# A Minibinder for 2-Phospho-L-Lactate Guanylyltransferase

The starting design is a 71-residue minibinder that lays its first β-strand alongside a strand of its target, 2-phospho-L-lactate guanylyltransferase, and reaches across to a neighboring helix.

Target sequence: MSVLLIPIAPLGRTKTRLRGCFSNEQLKELTVAMFKDLCNKLLNVNCFKEKIVYCNDKLILQLAEDFGLIGIKEVLTQPRKSFDDVIKDLNTIAIKKYNAEQTIFTFLDIILISAKNFNEINSLVKKNQLIICPAINSAGVSILGRNPPDIISTFFSHPKIPSLVALLNNAKEKGIDKIAIYDSFRASFDIDIKQDLVLAYEYLKIFNLTDTLTFRFLKQNLKLTLQKINANNNREFSFALKEED

Starting binder sequence: FDKKELEGKRIYALVRIDGNLYFVFVDKSNPDPEEADMIILKLEKNPNGERELVEISREEFEEVLRLLRSQ

The backbones of binder Tyr12 and Leu14 hydrogen-bond to the backbone of target Lys73. Around this pairing, binder Ile11 rests against target Ile72 and Lys97, binder Ala13 against Lys73, and binder Val15 against Val75. Binder Leu14 nestles among target Tyr54, Asp89 and Ile93, while binder Arg16 forms a salt bridge with Asp89. Outside the strand, the binder contributes Leu21, Arg51 and its terminal Gln71.

All structures here, and all gains, losses or unchanged results, are computed estimates rather than measurements. Each step mutates the parent sequence, meaning the best binder found up to that point.

## The first strand and its surroundings

Step 1 changes glutamate 7 to isoleucine and aspartate 18 to glutamate. This leaves the binder's predicted hold on the target far looser than that of the parent sequence. Both positions lie in binder loops without steady target contact, yet the variant cannot be placed reliably on the target. The contacts do not explain the loss.

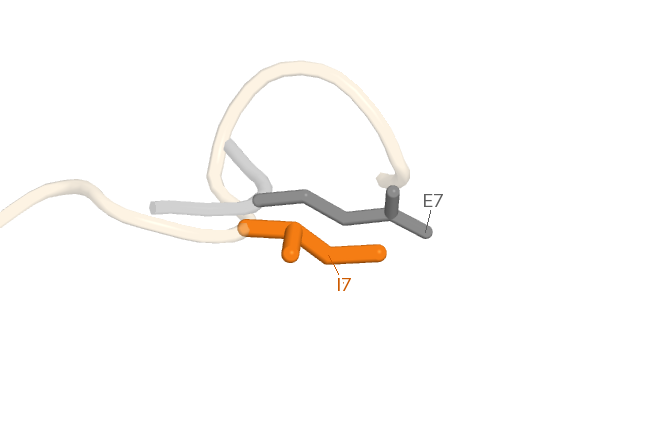
Glutamate 7 to isoleucine is overlaid on the parent pose, old side chain in gray and new in orange, with no target residue (blue in other close-ups) near enough to draw. Throughout, dashed lines are the polar contacts of just the one model drawn; the text goes by what most predictions agree on, which may be fewer bonds.

With alanine 13 to glutamate in step 2, the binder may well bind far less avidly, according to the prediction. The methyl group of binder Ala13 lies against target Lys73, and the variant has no well-defined binding mode. Although glutamate beside lysine looks attractive, a long, charged side chain probably fits poorly where the strands run so close.

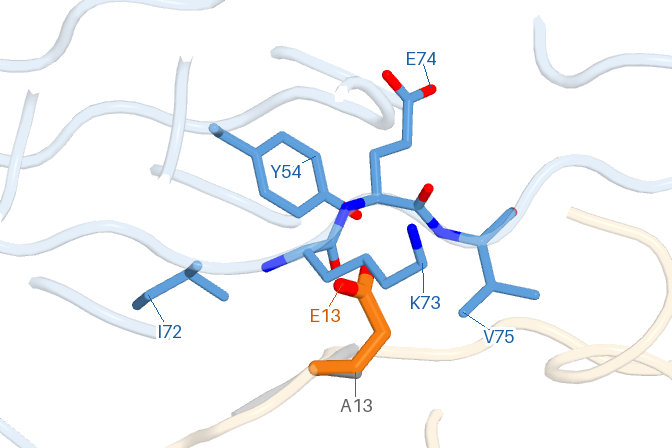
Alanine 13 to glutamate is overlaid on the parent pose near target Tyr54, Ile72, Lys73 and Val75.

Step 3 examines arginine 10 to asparagine with arginine 16 to lysine, and the computed result is a large loss of binding. Binder Arg10 only grazes target Gly71, whereas binder Arg16 lies against Lys81 and pairs with Asp89, close to the like charge of target Lys88. The variant finds no dependable position. Lysine keeps the charge but may lack the reach of arginine, though neither mutation is tested alone.

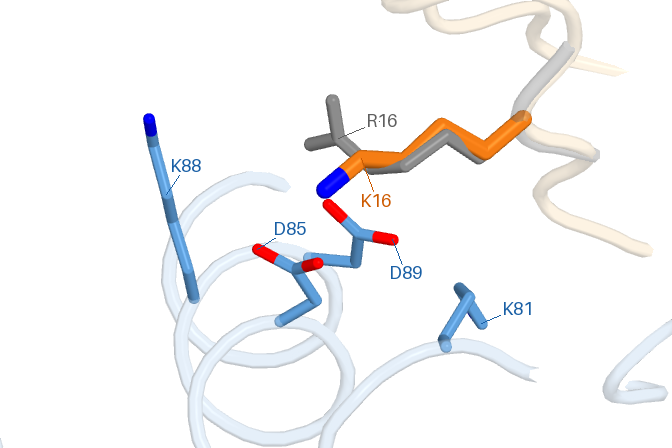
Arginine 16 to lysine is overlaid on the parent pose beside target Lys81, Asp85, Lys88 and Asp89.

In step 4, modeling suggests that changing leucine 21 to histidine and leucine 67 to methionine costs much of the affinity. Leu21, on the binder's second strand, leans on target Asp89 and Thr92, while Leu67, in the binder's helix, brushes target Val75 and Thr77. The variant's placement is uncertain, so either mutation could be responsible.

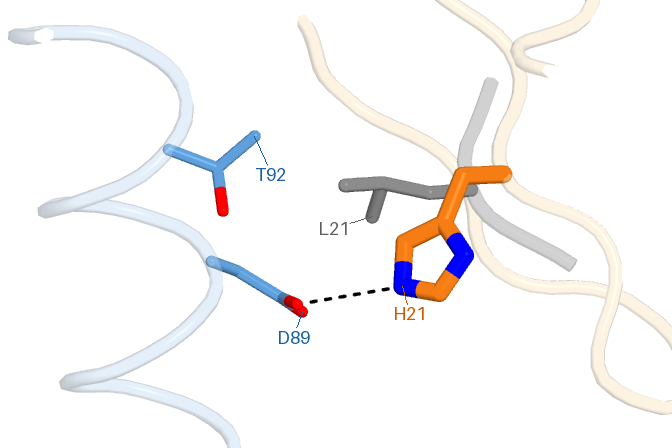
Leucine 21 to histidine is shown with target Asp89 and Thr92.

Step 5 combines isoleucine 11 to valine, leucine 21 to serine and arginine 51 to serine. Under these mutations, predicted affinity moves downward. Binder Val11 still meets target Ile72 and Lys97 and adds Ile93, but binder Ser21 loses steady contact, and binder Ser51 merely skims target Lys96, where Arg51 makes a backbone hydrogen bond.

Elsewhere, binder Phe23 settles against target Thr92 and Lys96, and binder Phe25 against Lys97. Meanwhile binder Ala13 leaves target Lys73, and binder Leu14 loses both its Tyr54 contact and its backbone bond to Lys73. New packing on the helix apparently does not repay weaker strand pairing.

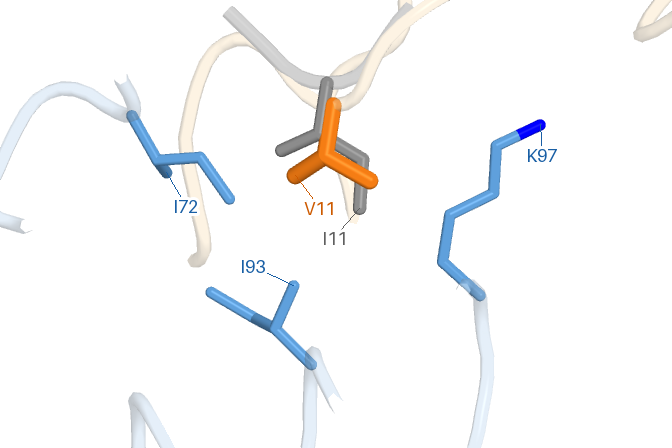
Isoleucine 11 to valine is shown with target Ile72, Ile93 and Lys97.

With alanine 13 to proline, valine 15 to leucine and leucine 67 to isoleucine in step 6, the binder is expected to grip far worse. The original residues touch the target stretch from Lys73 to Thr77, and no convincing complex emerges with their replacements. Proline lacks an amide hydrogen and tends to disrupt strands, making it a plausible but unproven cause.

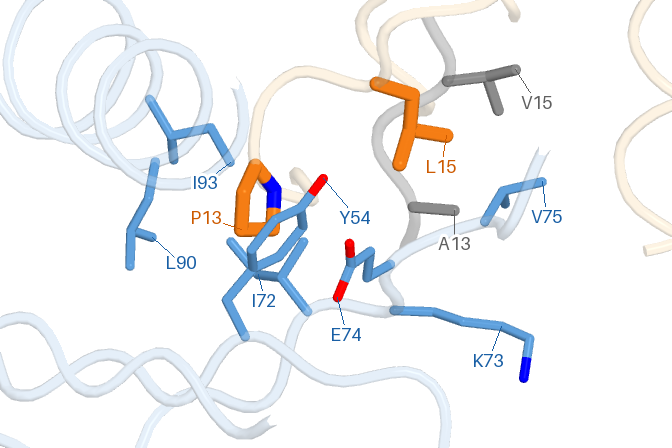
Alanine 13 to proline and valine 15 to leucine are overlaid on the parent pose near target Tyr54, Lys73, Val75 and Ile93.

## An outlying loop

Step 7, still working from the starting design, changes alanine 36 to glutamate. This leaves the predicted hold tighter. Neither residue at this binder loop position touches the target steadily, so direct contacts offer no explanation. Added negative charge might suit the lysine-rich target surface, but that is conjecture. Glu36 becomes part of the parent sequence.

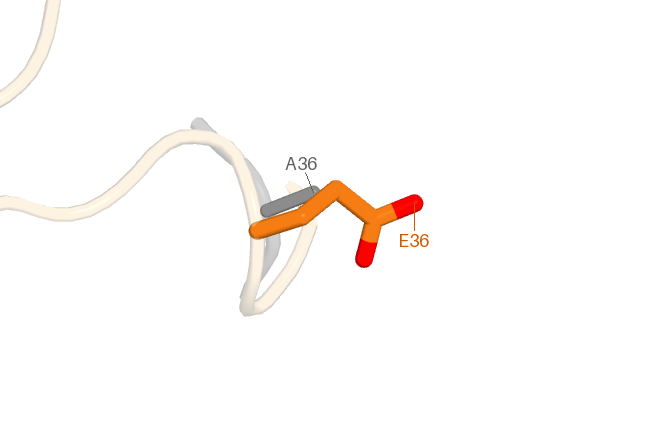
Alanine 36 to glutamate is shown, with no target residue close enough to draw.

## The center of the paired strand

With alanine 13 to glycine and leucine 14 to valine in step 8, the modeled binder may well bind far less avidly. Both mutations trim side chains that touch the target, at Lys73 and at the Tyr54, Asp89 and Ile93 patch respectively. The variant has no reliable placement, perhaps because glycine loosens the strand while valine falls short of the patch.

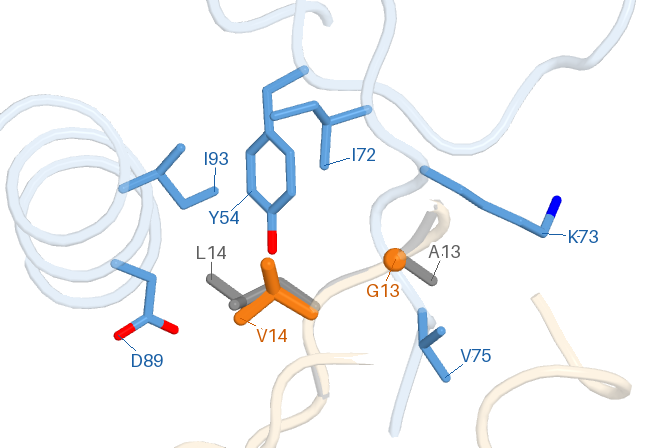
Alanine 13 to glycine and leucine 14 to valine are overlaid on the parent pose near target Tyr54, Lys73, Asp89 and Ile93.

Step 9 examines alanine 13 to tyrosine with glutamate 52 to tryptophan, and the result is a large predicted loss of binding. Glu52, on the binder's fourth strand, has no lasting target contact, whereas binder Ala13 abuts target Lys73. No clear binding mode remains. Crowding by the tyrosine ring is plausible, although tryptophan may also contribute.

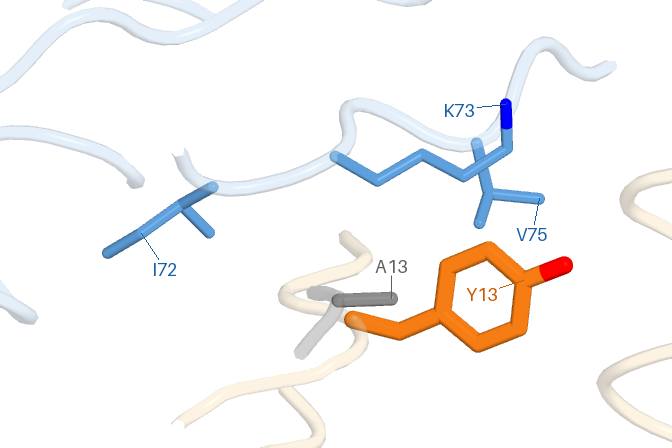
Alanine 13 to tyrosine is overlaid on the parent pose beside target Ile72, Lys73 and Val75.

Step 10 changes alanine 13 to phenylalanine and leucine 14 to isoleucine, and modeling suggests a steep loss of affinity. The parent residues sit at the heart of the pairing with target Lys73, and the variant cannot be positioned with confidence. Added bulk at one position and altered branching at the next could each disturb that fit.

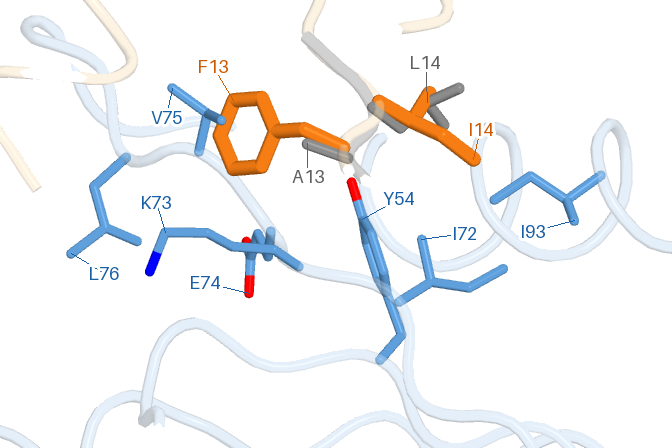
Alanine 13 to phenylalanine and leucine 14 to isoleucine are overlaid on the parent pose near target Tyr54, Lys73, Val75 and Ile93.

Under alanine 13 to tryptophan, arginine 16 to glutamine and arginine 51 to histidine in step 11, computed affinity moves sharply downward. These mutations put a large ring where alanine meets target Lys73, remove the charge that pairs with target Asp89, and alter the residue bonded to target Lys96. The resulting complex is ill-defined, and the effects cannot be separated.

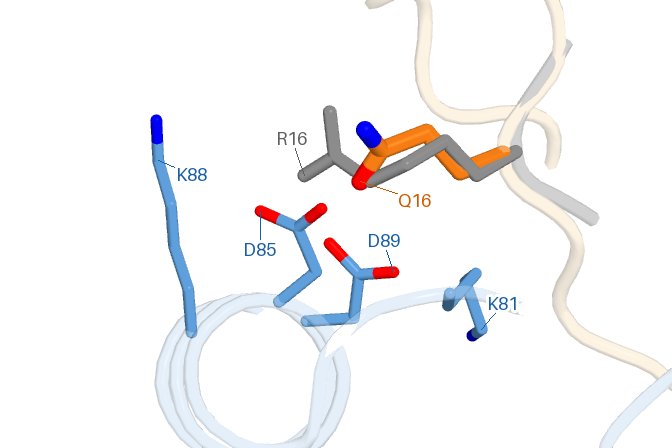
Arginine 16 to glutamine is overlaid on the parent pose beside target Lys81, Asp85, Lys88 and Asp89.

With leucine 14 to arginine and valine 15 to phenylalanine in step 12, the binder is predicted to grip far worse. No trustworthy arrangement is found. Arginine could in principle pair with target Asp89, but its charge probably suits target Tyr54 and Ile93 less well than leucine does. Phenylalanine may also be too large where valine meets target Val75.

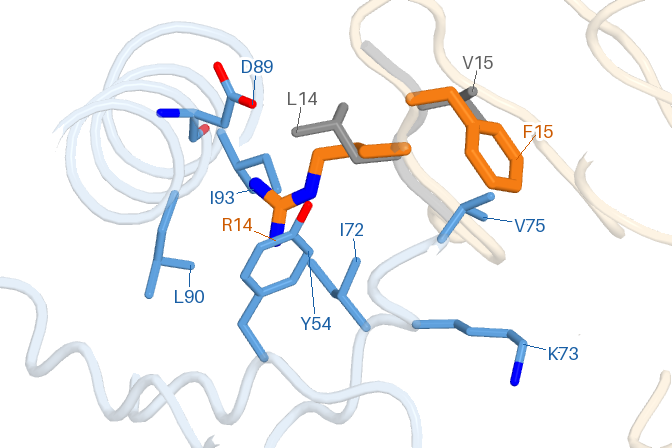
Leucine 14 to arginine and valine 15 to phenylalanine are overlaid on the parent pose near target Tyr54, Val75, Asp89 and Ile93.

Step 13 changes only leucine 14 to isoleucine, which leaves the modeled hold far looser. Binder Ile14 still touches target Tyr54, Asp89 and Ile93, but the backbone hydrogen bond to target Lys73 disappears. Isoleucine branches at the β-carbon, nearer the main chain than leucine does, and this may push the strand out of bonding position. Matching size and hydrophobicity appears insufficient here.

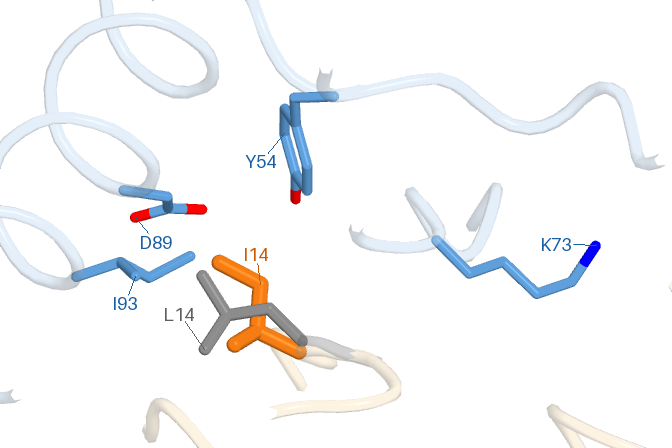
Leucine 14 to isoleucine is shown with target Tyr54, Lys73, Asp89 and Ile93.

With alanine 13 to glutamine, leucine 14 to lysine and valine 15 to isoleucine in step 14, the binder is expected to bind far less avidly. The parent's packing against target Lys73, Val75 and the Tyr54 patch gives way to an uncertain placement. Long polar side chains are probably poor substitutes for alanine and leucine here, though no mutation is isolated. The parent sequence remains that of step 7.

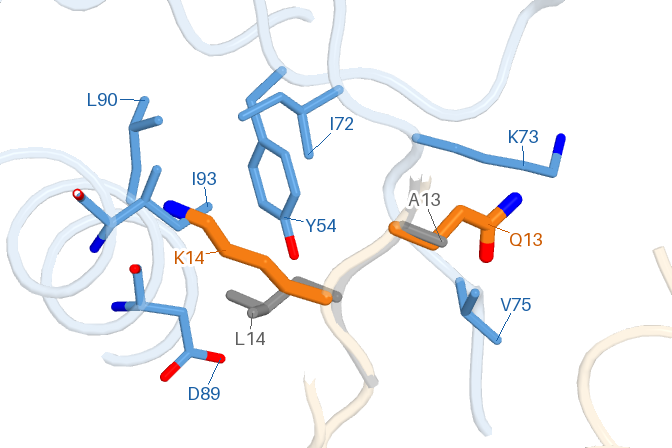
Alanine 13 to glutamine and leucine 14 to lysine are overlaid on the parent pose near target Tyr54, Lys73, Asp89 and Ile93.

## The start of the paired strand and its neighbors

Step 15 examines isoleucine 11 to leucine with tyrosine 12 to arginine, and the result is a predicted gain in binding. Binder Leu11 touches target Ile72, Ile93 and Lys97, as isoleucine does in the parent sequence, and binder Arg12 keeps the backbone bond to target Lys73.

New backbone hydrogen bonds join binder Leu14 to target Val75 and binder Gln71 to target Lys73. In exchange, Gln71 stops packing against Lys73, and binder Lys9 loses a backbone bond to target Lys97. Longer strand pairing may account for the gain, and both mutations are carried forward.

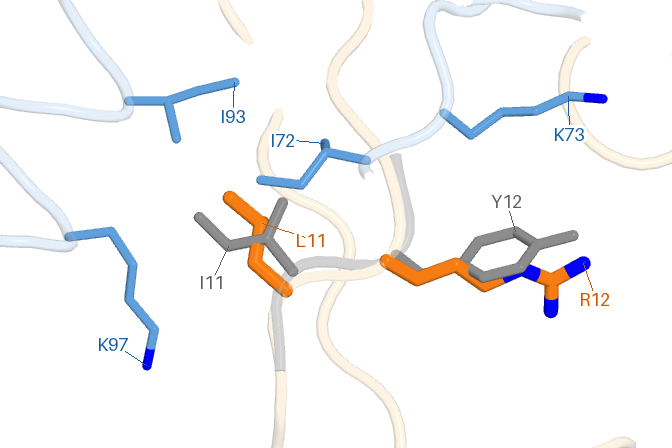
Isoleucine 11 to leucine and tyrosine 12 to arginine are shown with target Ile72, Lys73, Ile93 and Lys97.

Step 16 changes lysine 3 to glutamine, arginine 12 to phenylalanine and leucine 53 to phenylalanine. Modeling suggests that the binder gains affinity. Its loop position 3 still makes no steady contact, and its Phe12 keeps the backbone bond to target Lys73, as tyrosine and arginine do. On the binder's fourth strand, Phe53 now reaches target Lys96, whose methylene groups can support an aromatic ring.

The backbone bonds gained in step 15 disappear, binder Gln71 again rests against target Lys73, and binder Leu21 leaves target Asp89. The Phe53 contact may help outweigh the losses, but credit belongs to the set. All three mutations enter the parent sequence.

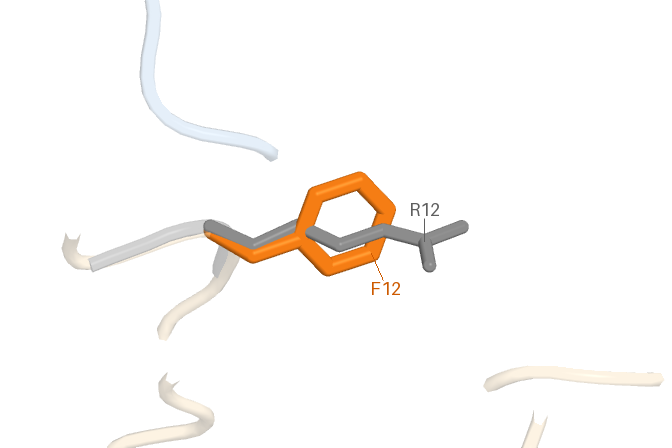
Arginine 12 to phenylalanine is shown, with no target residue near enough to draw.

Under leucine 11 to glycine, alanine 13 to methionine and leucine 67 to methionine in step 17, predicted affinity moves far downward. Glycine removes the side chain that covers target Ile72 and Ile93, and methionine enlarges the one beside target Lys73. Binder Leu67 has only glancing contacts to lose. The variant lacks a settled position, plausibly because of the strand mutations.

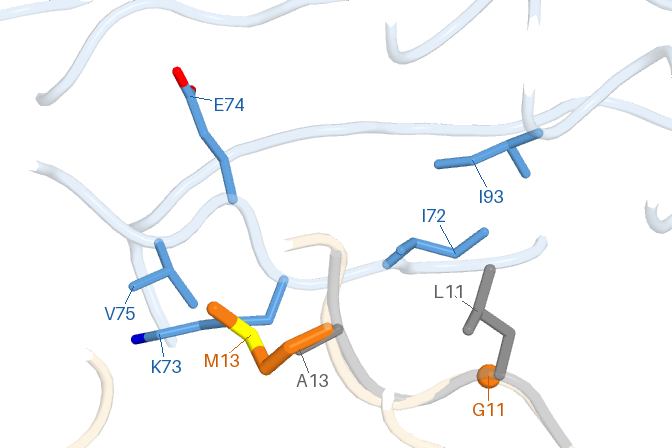
Leucine 11 to glycine and alanine 13 to methionine are overlaid on the parent pose near target Ile72, Lys73, Val75 and Ile93.

## The binder's C-terminus

With glutamine 71 to arginine in step 18, the binder is computed to grip far worse. Binder Gln71 hydrogen-bonds to target Asn56 and the backbone of target Leu76, while lying against Lys73, Val75 and Leu76. Arginine retains only a faint touch on Asn56. Glutamine's amide can both donate and accept hydrogen bonds, and the longer, charged, donor-only arginine probably cannot reproduce that fit.

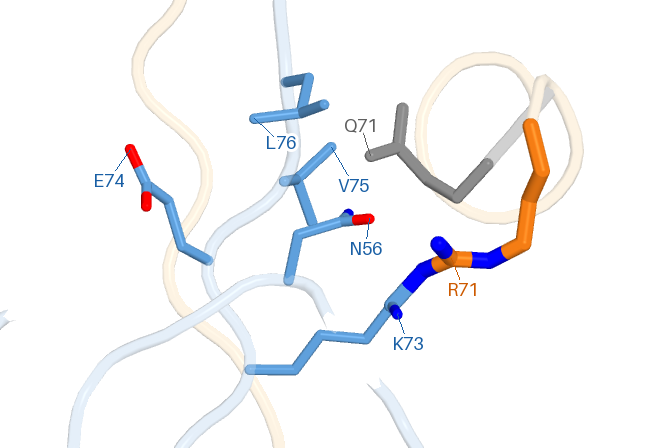
Glutamine 71 to arginine is shown with target Asn56, Lys73, Glu74, Val75 and Leu76.

## The whole interface

The best design is that of step 16, predicted to bind far better than the start. It carries lysine 3 to glutamine, isoleucine 11 to leucine, tyrosine 12 to phenylalanine, alanine 36 to glutamate and leucine 53 to phenylalanine.

Final binder sequence: FDQKELEGKRLFALVRIDGNLYFVFVDKSNPDPEEEDMIILKLEKNPNGEREFVEISREEFEEVLRLLRSQ

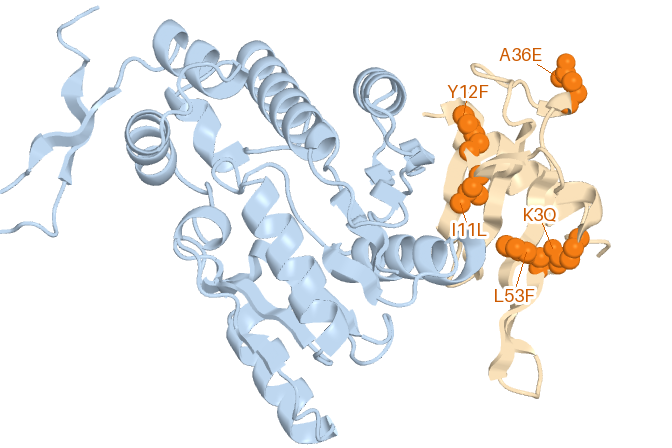
The final complex shows the target in pale blue and the binder in pale orange, with side chains that differ from the start as orange spheres.

The predictions favor a binder strand paired with the backbone of target Lys73. Along that strand, they favor leucine at 11 against target Ile72 and Ile93, alanine at 13, leucine at 14 against target Tyr54 and Ile93, valine at 15 against target Val75, and arginine at 16 for the salt bridge to target Asp89. Binder position 12 bonds through its backbone and accepts tyrosine, arginine or phenylalanine.

Around the strand, the favored design keeps binder Gln71 bonded to target Asn56 and Leu76. It covers the target helix with nonpolar binder side chains: Leu21 on Thr92, Phe23 on Ile93, Phe25 on Lys97, and Leu43 and Phe53 on Lys96. Binder Arg51 adds a backbone bond to Lys96, binder Asp32 forms a salt bridge with target Lys58, and binder Glu36 helps without steady contact.

The clearest things to avoid in the binder are glutamate at 13, isoleucine at 14 and arginine at 71, each of which alone causes a large predicted loss. Every other replacement tried at 13, 14, 15, 16 or 21 also accompanies a loss, though always alongside other mutations. Overall, the predictions favor preserving the center of the strand and the terminal glutamine while seeking gains around them.